Client: The target is an acyl carrier protein from Bacteroidota: MDNKKLKETIISVVEDFFEDELEIEFDKSVTDCKLFGGDGPLDSMSLVTLLVNLEEVIEDEFNISLVLANEKAMSRRTSPFSRLNYLIDFILEEIQNSNEK

The starting nanobody, numbered sequentially, is: QVQLQESGGGLVQPGGSLRLSCAASGRTFGVRLMSWFRQAPGKEREFVAVALAGSGITFYADSVQGRFTVSRDDAKNTVYLQMNSLKPEDTAVYYCAILMRGPGGKLYFYWGQGTQVTVSA

Backbone model:
Amino acid sequence: MDNKKLKETIISVVEDFFEDELEIEFDKSVTDCKLFGGDGPLDSMSLVTLLVNLEEVIEDEFNISLVLANEKAMSRRTSPFSRLNYLIDFILEEIQNSNEK
Amino acid sequence: QVQLQESGGGLVQPGGSLRLSCAASGRTFGVRLMSWFRQAPGKEREFVAVALAGSGITFYADSVQGRFTVSRDDAKNTVYLQMNSLKPEDTAVYYCAILMRGPGGKLYFYWGQGTQVTVSA
Repeated sequence: MDNKKLKETIISVVEDFFEDELEIEFDKSVTDCKLFGGDGPLDSMSLVTLLVNLEEVIEDEFNISLVLANEKAMSRRTSPFSRLNYLIDFILEEIQNSNEK
Repeated sequence: QVQLQESGGGLVQPGGSLRLSCAASGRTFGVRLMSWFRQAPGKEREFVAVALAGSGITFYADSVQGRFTVSRDDAKNTVYLQMNSLKPEDTAVYYCAILMRGPGGKLYFYWGQGTQVTVSA
């Protein structure tokens, strides 16, 4: 698994989602941008939609089956979905855990 | 080519209950989530509830948490919304929506026609 290629894929999916679904310009060079919560651009439904889209693209391109919108992630005090860099780190962690089984 | 058919709306007294159904038919390959939205007169459409495929995880708008329950029958590609303790504020057209692959392999929302729910004394 090439983590750089995975990161680039995640960023590309988020960029397309912002531009196509939210109609928000996205600077793909900035991974500390806000996503869900506070004054971020995602509400609960748009967040879930983005996560499902990520699951599908990752399965299609890397042959890895993930469920990102799970109870563990939704119950954390610091949401992995609040900023793009947290989301990327969470996805990398979930993929690593999946591979060790 | 996918069709969504909602049913179960109607007139009900405050405190009453209704159960909405939405069956997806036609080409329903790869349904990832099924959800409910509503739109009251003069307001924007708002999220109500969603059920994720596979995991069974559900989410609700704050305004309906504890009163509404979403569920799925995956064999029938049907989502349900059990609405209890209904209030006049719940009066709206209720739409079901599914997220699935469409043209170009991208995920799109597909919407039903809506069913009217009226909560009035």

Consultant: All structures here are modelled, and every effect on binding is an estimate that no experiment has tested.

Client: Could F59H+K106Y+L107W+F109Y give the binder a tighter hold on the target?

Consultant: No, the predicted hold is looser. In the starting design, our first reference, binder F59 lies against target V48 and M74, and K106 forms a salt bridge with target D20. Binder L107 covers target V52, N53 and E56, while F109 meets target M45 and T49. The variant has no reliable placement, so its contacts are unknown and no single substitution can be blamed.

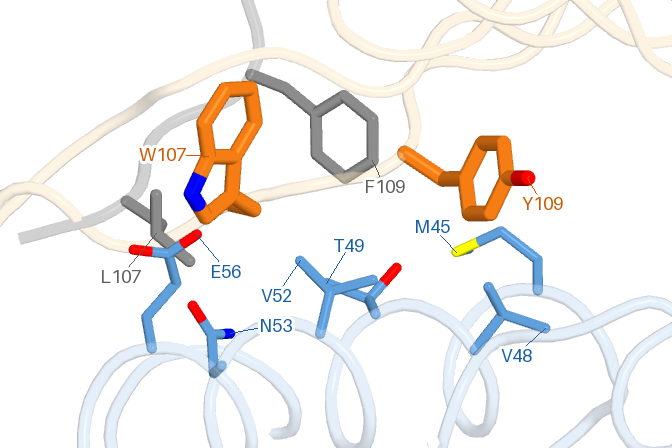
L107W and F109Y near target M45, T49, V52 and N53, with old side chains gray, new ones orange and target residues blue. These views use one predicted model apiece and draw its polar contacts as dashes; the discussion ignores those that don't recur across predictions.

Client: Up, down, or flat: binding after L33I+R101H?

Consultant: Down, in the prediction. Binder L33 in CDR1 touches target M45, and R101 in CDR3 pairs with the target's acidic E56 and D60. Histidine is shorter and mostly uncharged, so it may not sustain those salt bridges, but the variant's position is too uncertain to tell.

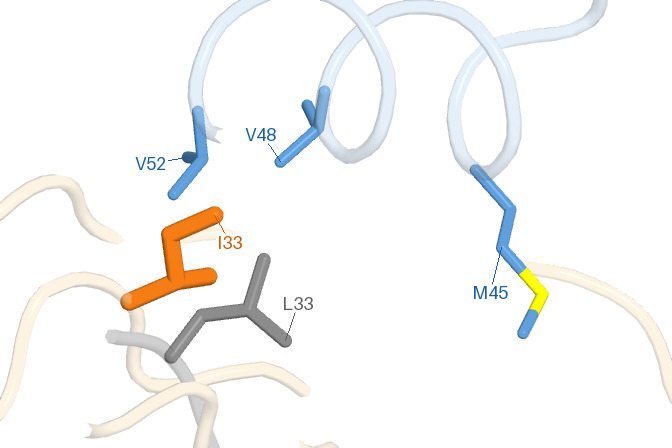
L33I beside target M45, V48 and V52.

Client: What does F59W do to binding?

Consultant: It weakens predicted binding. The binder's CDR2 phenylalanine rests on target V48 and M74, and with tryptophan the complex no longer models convincingly. The larger ring may be too bulky for that hydrophobic spot.

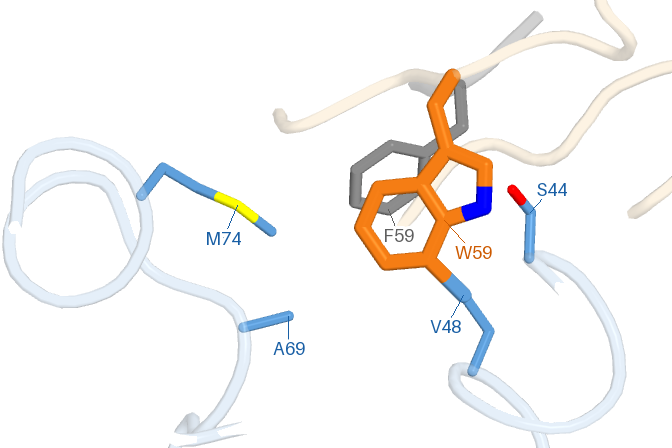
F59W near target S44, V48, A69 and M74.

Client: Real talk, is L33V+L52I+I57H+R101L bad news for binding?

Consultant: Yes, modelled binding suffers. In CDR2, binder L52 contacts target V48 and A69, and I57 contacts target N70 and E71. The variant alters both, shortens the binder residue facing target M45, and removes the charge that pairs with target E56 and D60. Any of these could matter, and no dependable arrangement emerges to separate them.

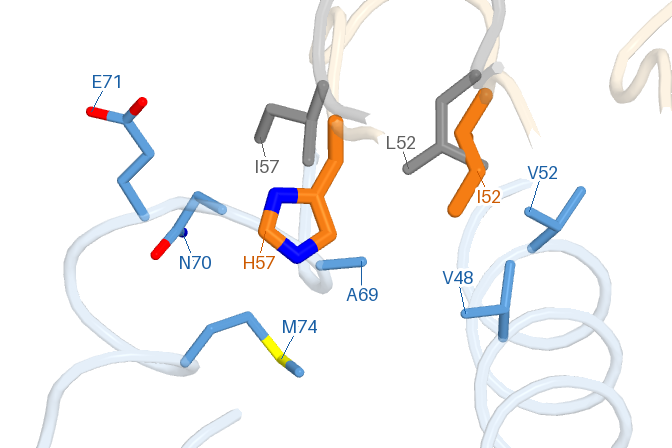
I57H and L52I, laid onto the reference's pose, near target V48, A69, N70 and E71.

Client: What is your verdict on L99Y: a help, a hindrance, or neither?

Consultant: A large help, by the prediction. Leucine at this CDR3 position sits against target T49 and V52. Tyrosine keeps both contacts and adds a hydrogen bond to target N53, while binder L33 gains contact with target V52. The ring probably suits the nonpolar face of the helix while carrying a hydroxyl out to its polar neighbor. This variant becomes the reference.

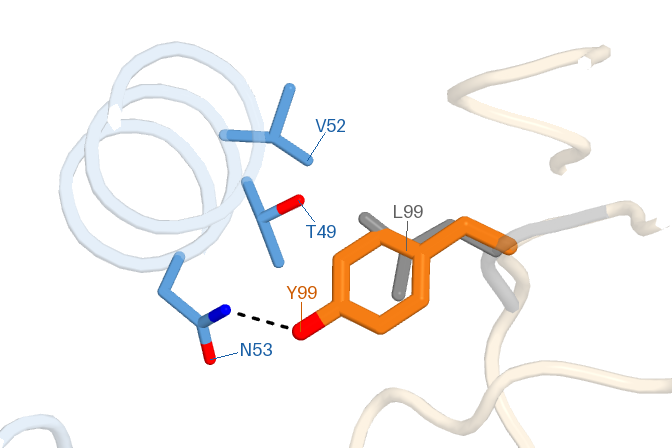
L99Y beside target T49, V52 and N53.

Client: Does L33I+L107Y leave the binder's affinity intact?

Consultant: No, predicted affinity drops. Binder L33 now lies against target V48, T49 and V52, and isoleucine does the same. Tyrosine at 107 keeps target N53 and E56 but loses V52. Binder Y99 also shifts its packing from target V52 to N53, and R101 loses its salt bridge to target E56, although K106 gains one to target D20. Poorer coverage of target V52 is a plausible cause, but neither substitution is isolated.

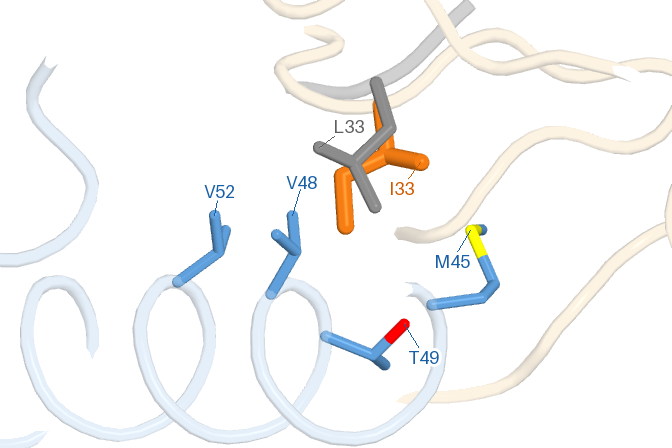
L33I among target M45, V48, T49 and V52.

Client: Could V31A tighten the hold on the target?

Consultant: No, the expected hold stays similar. Neither valine nor alanine at this CDR1 position makes steady contact with the target. Binder R101 gains some packing against target E56, to no clear benefit, so the reference keeps V31.

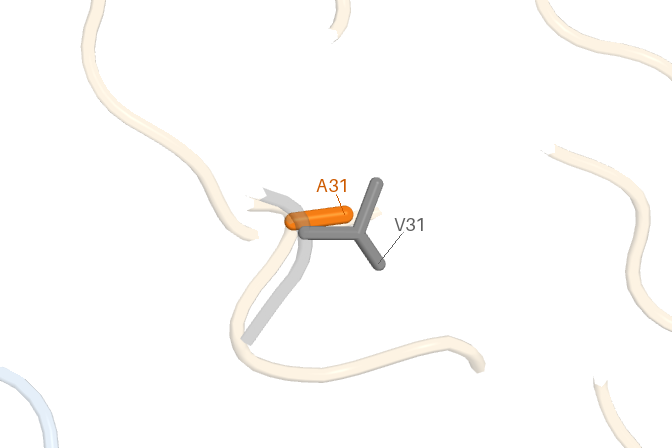
V31A, with no target residue close enough to be drawn.

Client: Is binding up, down, or flat after R32Y+S35N+I57R+R101K?

Consultant: Far down, as computed. Binder R32 leans on target V52 and forms salt bridges with E55 and E56, which tyrosine cannot do. Binder S35 only grazes target M45, I57 meets target N70 and E71, and R101 pairs with target E56 and D60, where lysine would at least keep the charge. Losing R32 is a reasonable suspect, but the variant has no trustworthy pose to check.

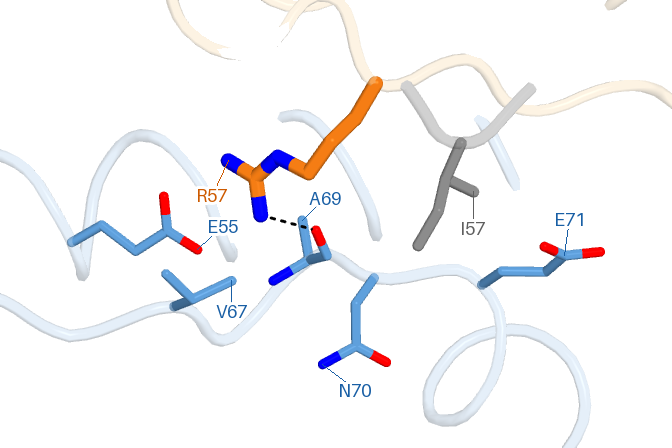
I57R near target E55, A69, N70 and E71.

Client: What happens to binding with F59A+Y99R?

Consultant: It weakens greatly in the prediction, and the binder finds no clear seat. Alanine removes the ring that lies on target V48 and M74. Arginine puts a flexible, charged chain where tyrosine covers target T49 and V52 and bonds to N53. Giving up both aromatic contacts probably costs too much, though their shares are unknown.

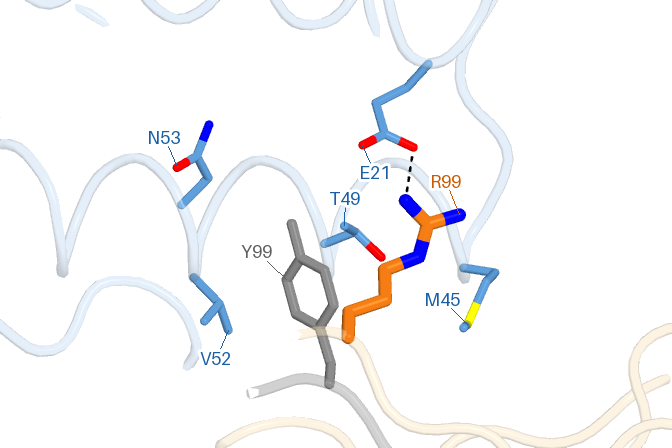
Y99R near target E21, T49, V52 and N53.

Client: Frankly, is G30N+I57L bad news for binding?

Consultant: No, good news: predicted binding rises. Binder G30 in CDR1 has no steady contact, whereas asparagine just brushes target E56. Leucine at 57 meets the same target loop edge as isoleucine, at N70 and E71. Such small contact changes do not really explain the gain, and both substitutions enter the reference together.

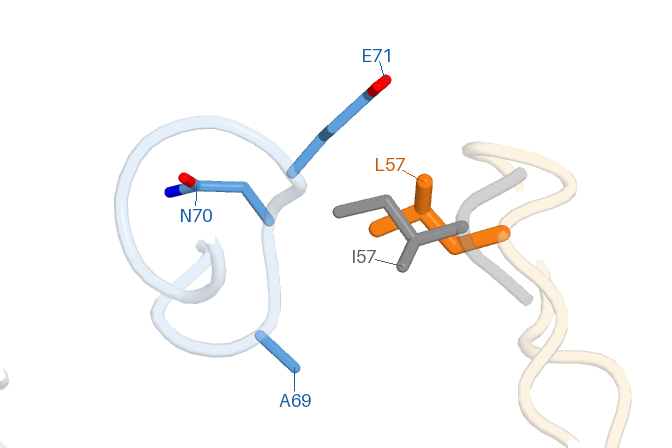
I57L beside target A69, N70 and E71.

Client: Would you judge L33A a help, a hindrance, or neither?

Consultant: A severe hindrance to modelled binding. Binder L33 spans target V48, T49 and V52, and with alanine the complex cannot be placed reliably. As this is the only substitution, the result points directly to position 33. A methyl group is probably too short to fill the space against that helix.

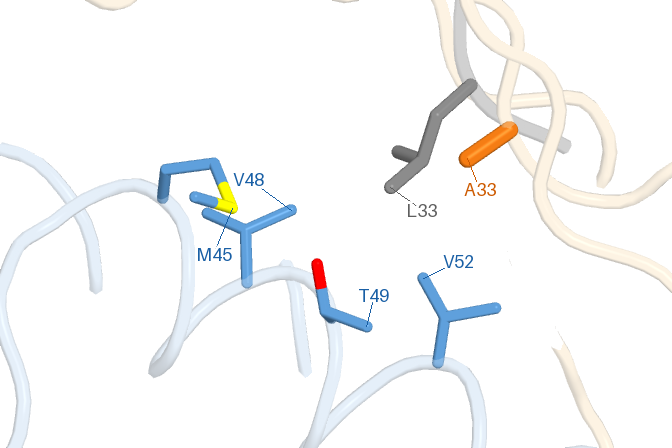
L33A facing target M45, V48, T49 and V52.

Client: Is affinity intact after R32Y+L33F+L52F+L57M?

Consultant: No, computed affinity falls sharply, and the binding geometry becomes uncertain. The variant gives up the charge that binder R32 offers target E55 and E56. It also puts rings at position 33, already against the target helix, and at position 52, which by now only skims target A69. Methionine replaces the leucine beside target N70 and E71. Lost salt bridges and crowding are both possible explanations.

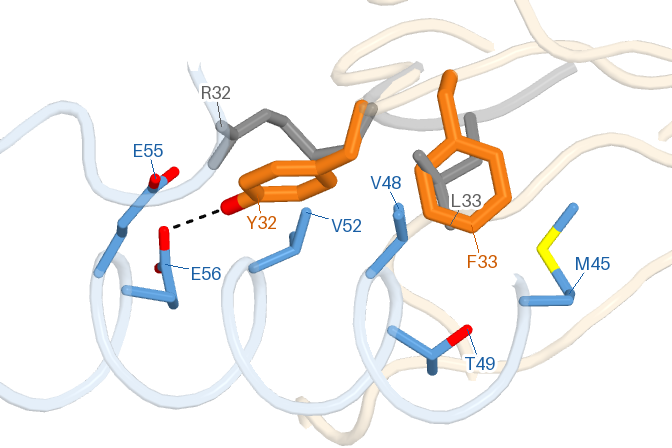
L33F and R32Y near target V48, T49, V52, E55 and E56.

Client: Could S55T+Y99L give the binder a firmer grip?

Consultant: No, the predicted grip is much looser. Serine at 55 in CDR2 has no steady contact, and threonine only lightly reaches target V67, A69 and N70. Leucine at 99 keeps target V52 but loses T49 and the hydrogen bond to N53, and binder L33 slips off target T49 and V52. Since L99Y alone gives a large predicted gain, reversing it is the likely cause.

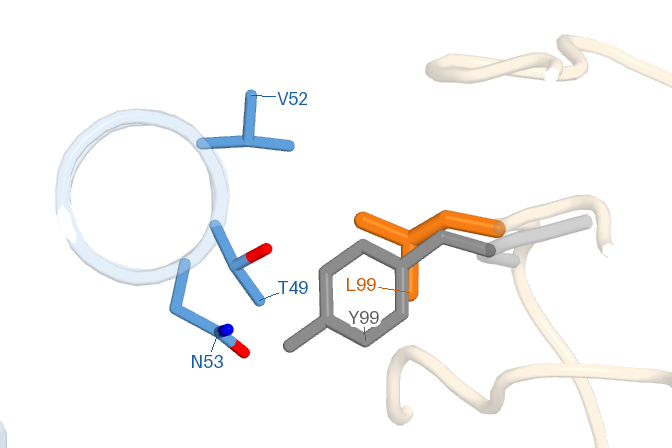
Y99L beside target T49, V52 and N53.

Client: Up, down, or flat after M34D+L52V+R101K+Y108E?

Consultant: Up, according to the prediction. The binder's new V52 settles against target V48, where leucine only skims target A69, and binder L57 gains contact with A69. Lysine at 101 keeps arginine's packing on target E56 and its salt bridges to E56 and D60. Binder positions 34 and 108 make no steady contact before or after. A closer CDR2 fit may contribute, but no substitution can take the credit alone, and all of them join the reference.

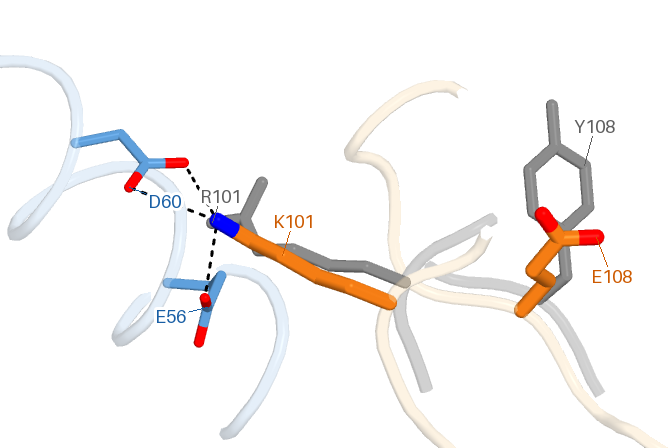
R101K and Y108E, shown with target E56 and D60.

Client: What does L33Y+Y99T do to binding?

Consultant: It weakens expected binding greatly and leaves the pose unresolved. Tyrosine may be too large where binder L33 fits against target V48, T49 and V52. Threonine is probably too short to replace binder Y99 across target T49, V52 and N53. Both changes disturb the same stretch of helix, and their effects cannot be separated.

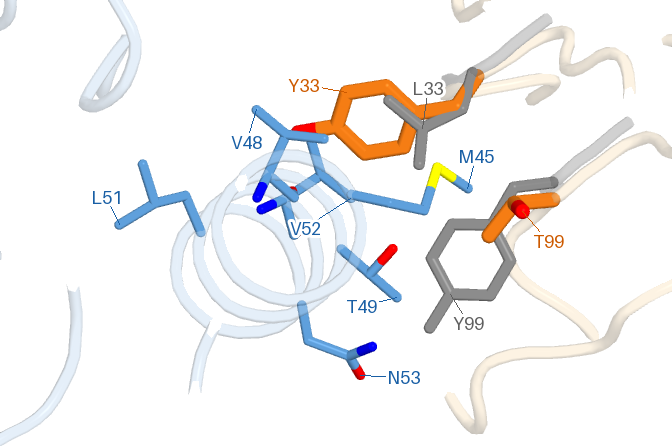
L33Y and Y99T, laid onto the reference's pose, near target V48, T49, V52 and N53.

Client: Honestly, is L107N bad news for binding?

Consultant: Yes, predicted binding suffers. Leucine at this CDR3 position lies across target V52, N53 and E56. Asparagine forms hydrogen bonds to N53 and E56 but leaves V52, while binder Y99 adds packing against target N53. The polar bonds apparently do not repay the lost hydrophobic contact, perhaps because water can already satisfy those groups. The reference keeps L107.

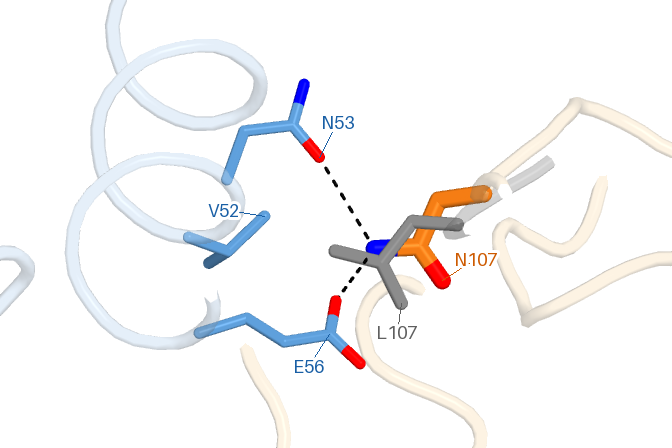
L107N beside target V52, N53 and E56.

Client: Which design comes out best overall?

Consultant: The one carrying G30N+M34D+L52V+I57L+L99Y+R101K+Y108E. It is predicted to bind far better than the start, with moderate confidence in its interface. Its sequence is: QVQLQESGGGLVQPGGSLRLSCAASGRTFNVRLDSWFRQAPGKEREFVAVAVAGSGLTFYADSVQGRFTVSRDDAKNTVYLQMNSLKPEDTAVYYCAIYMKGPGGKLEFYWGQGTQVTVSA

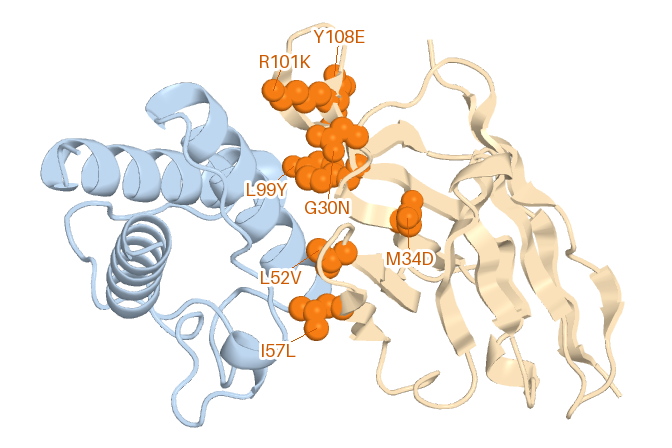
The final complex, with the target pale blue, the binder pale orange and side chains that differ from the start as orange spheres.

Client: So what does this target want from a binder?

Consultant: The predictions favor close hydrophobic coverage of the target helix bearing M45, V48, T49 and V52. The clearest support is for tyrosine at binder position 99, combining packing with a hydrogen bond to target N53, along with leucines at 33 and 107 and phenylalanine at 59. Binder S35, F37, F47, V50 and F109 surround target M45, though none is varied alone.

Beside that patch, the favored designs keep positive charges: binder R32 for target E55 and E56, and lysine or arginine at 101 for target E56 and D60. In the best design's CDR2, V52 meets target V48, L57 lies along target A69 to E71, and S55 hydrogen-bonds to the backbone of target A69.

The predictions argue against shrinking binder L33 to alanine, enlarging F59 to tryptophan, trading L107 for a polar asparagine, or replacing Y99. Variants that remove the charge at 32 or 101 also fare worse, though always alongside other substitutions. Above all, the models favor keeping target V52 covered, even over adding hydrogen bonds next to it.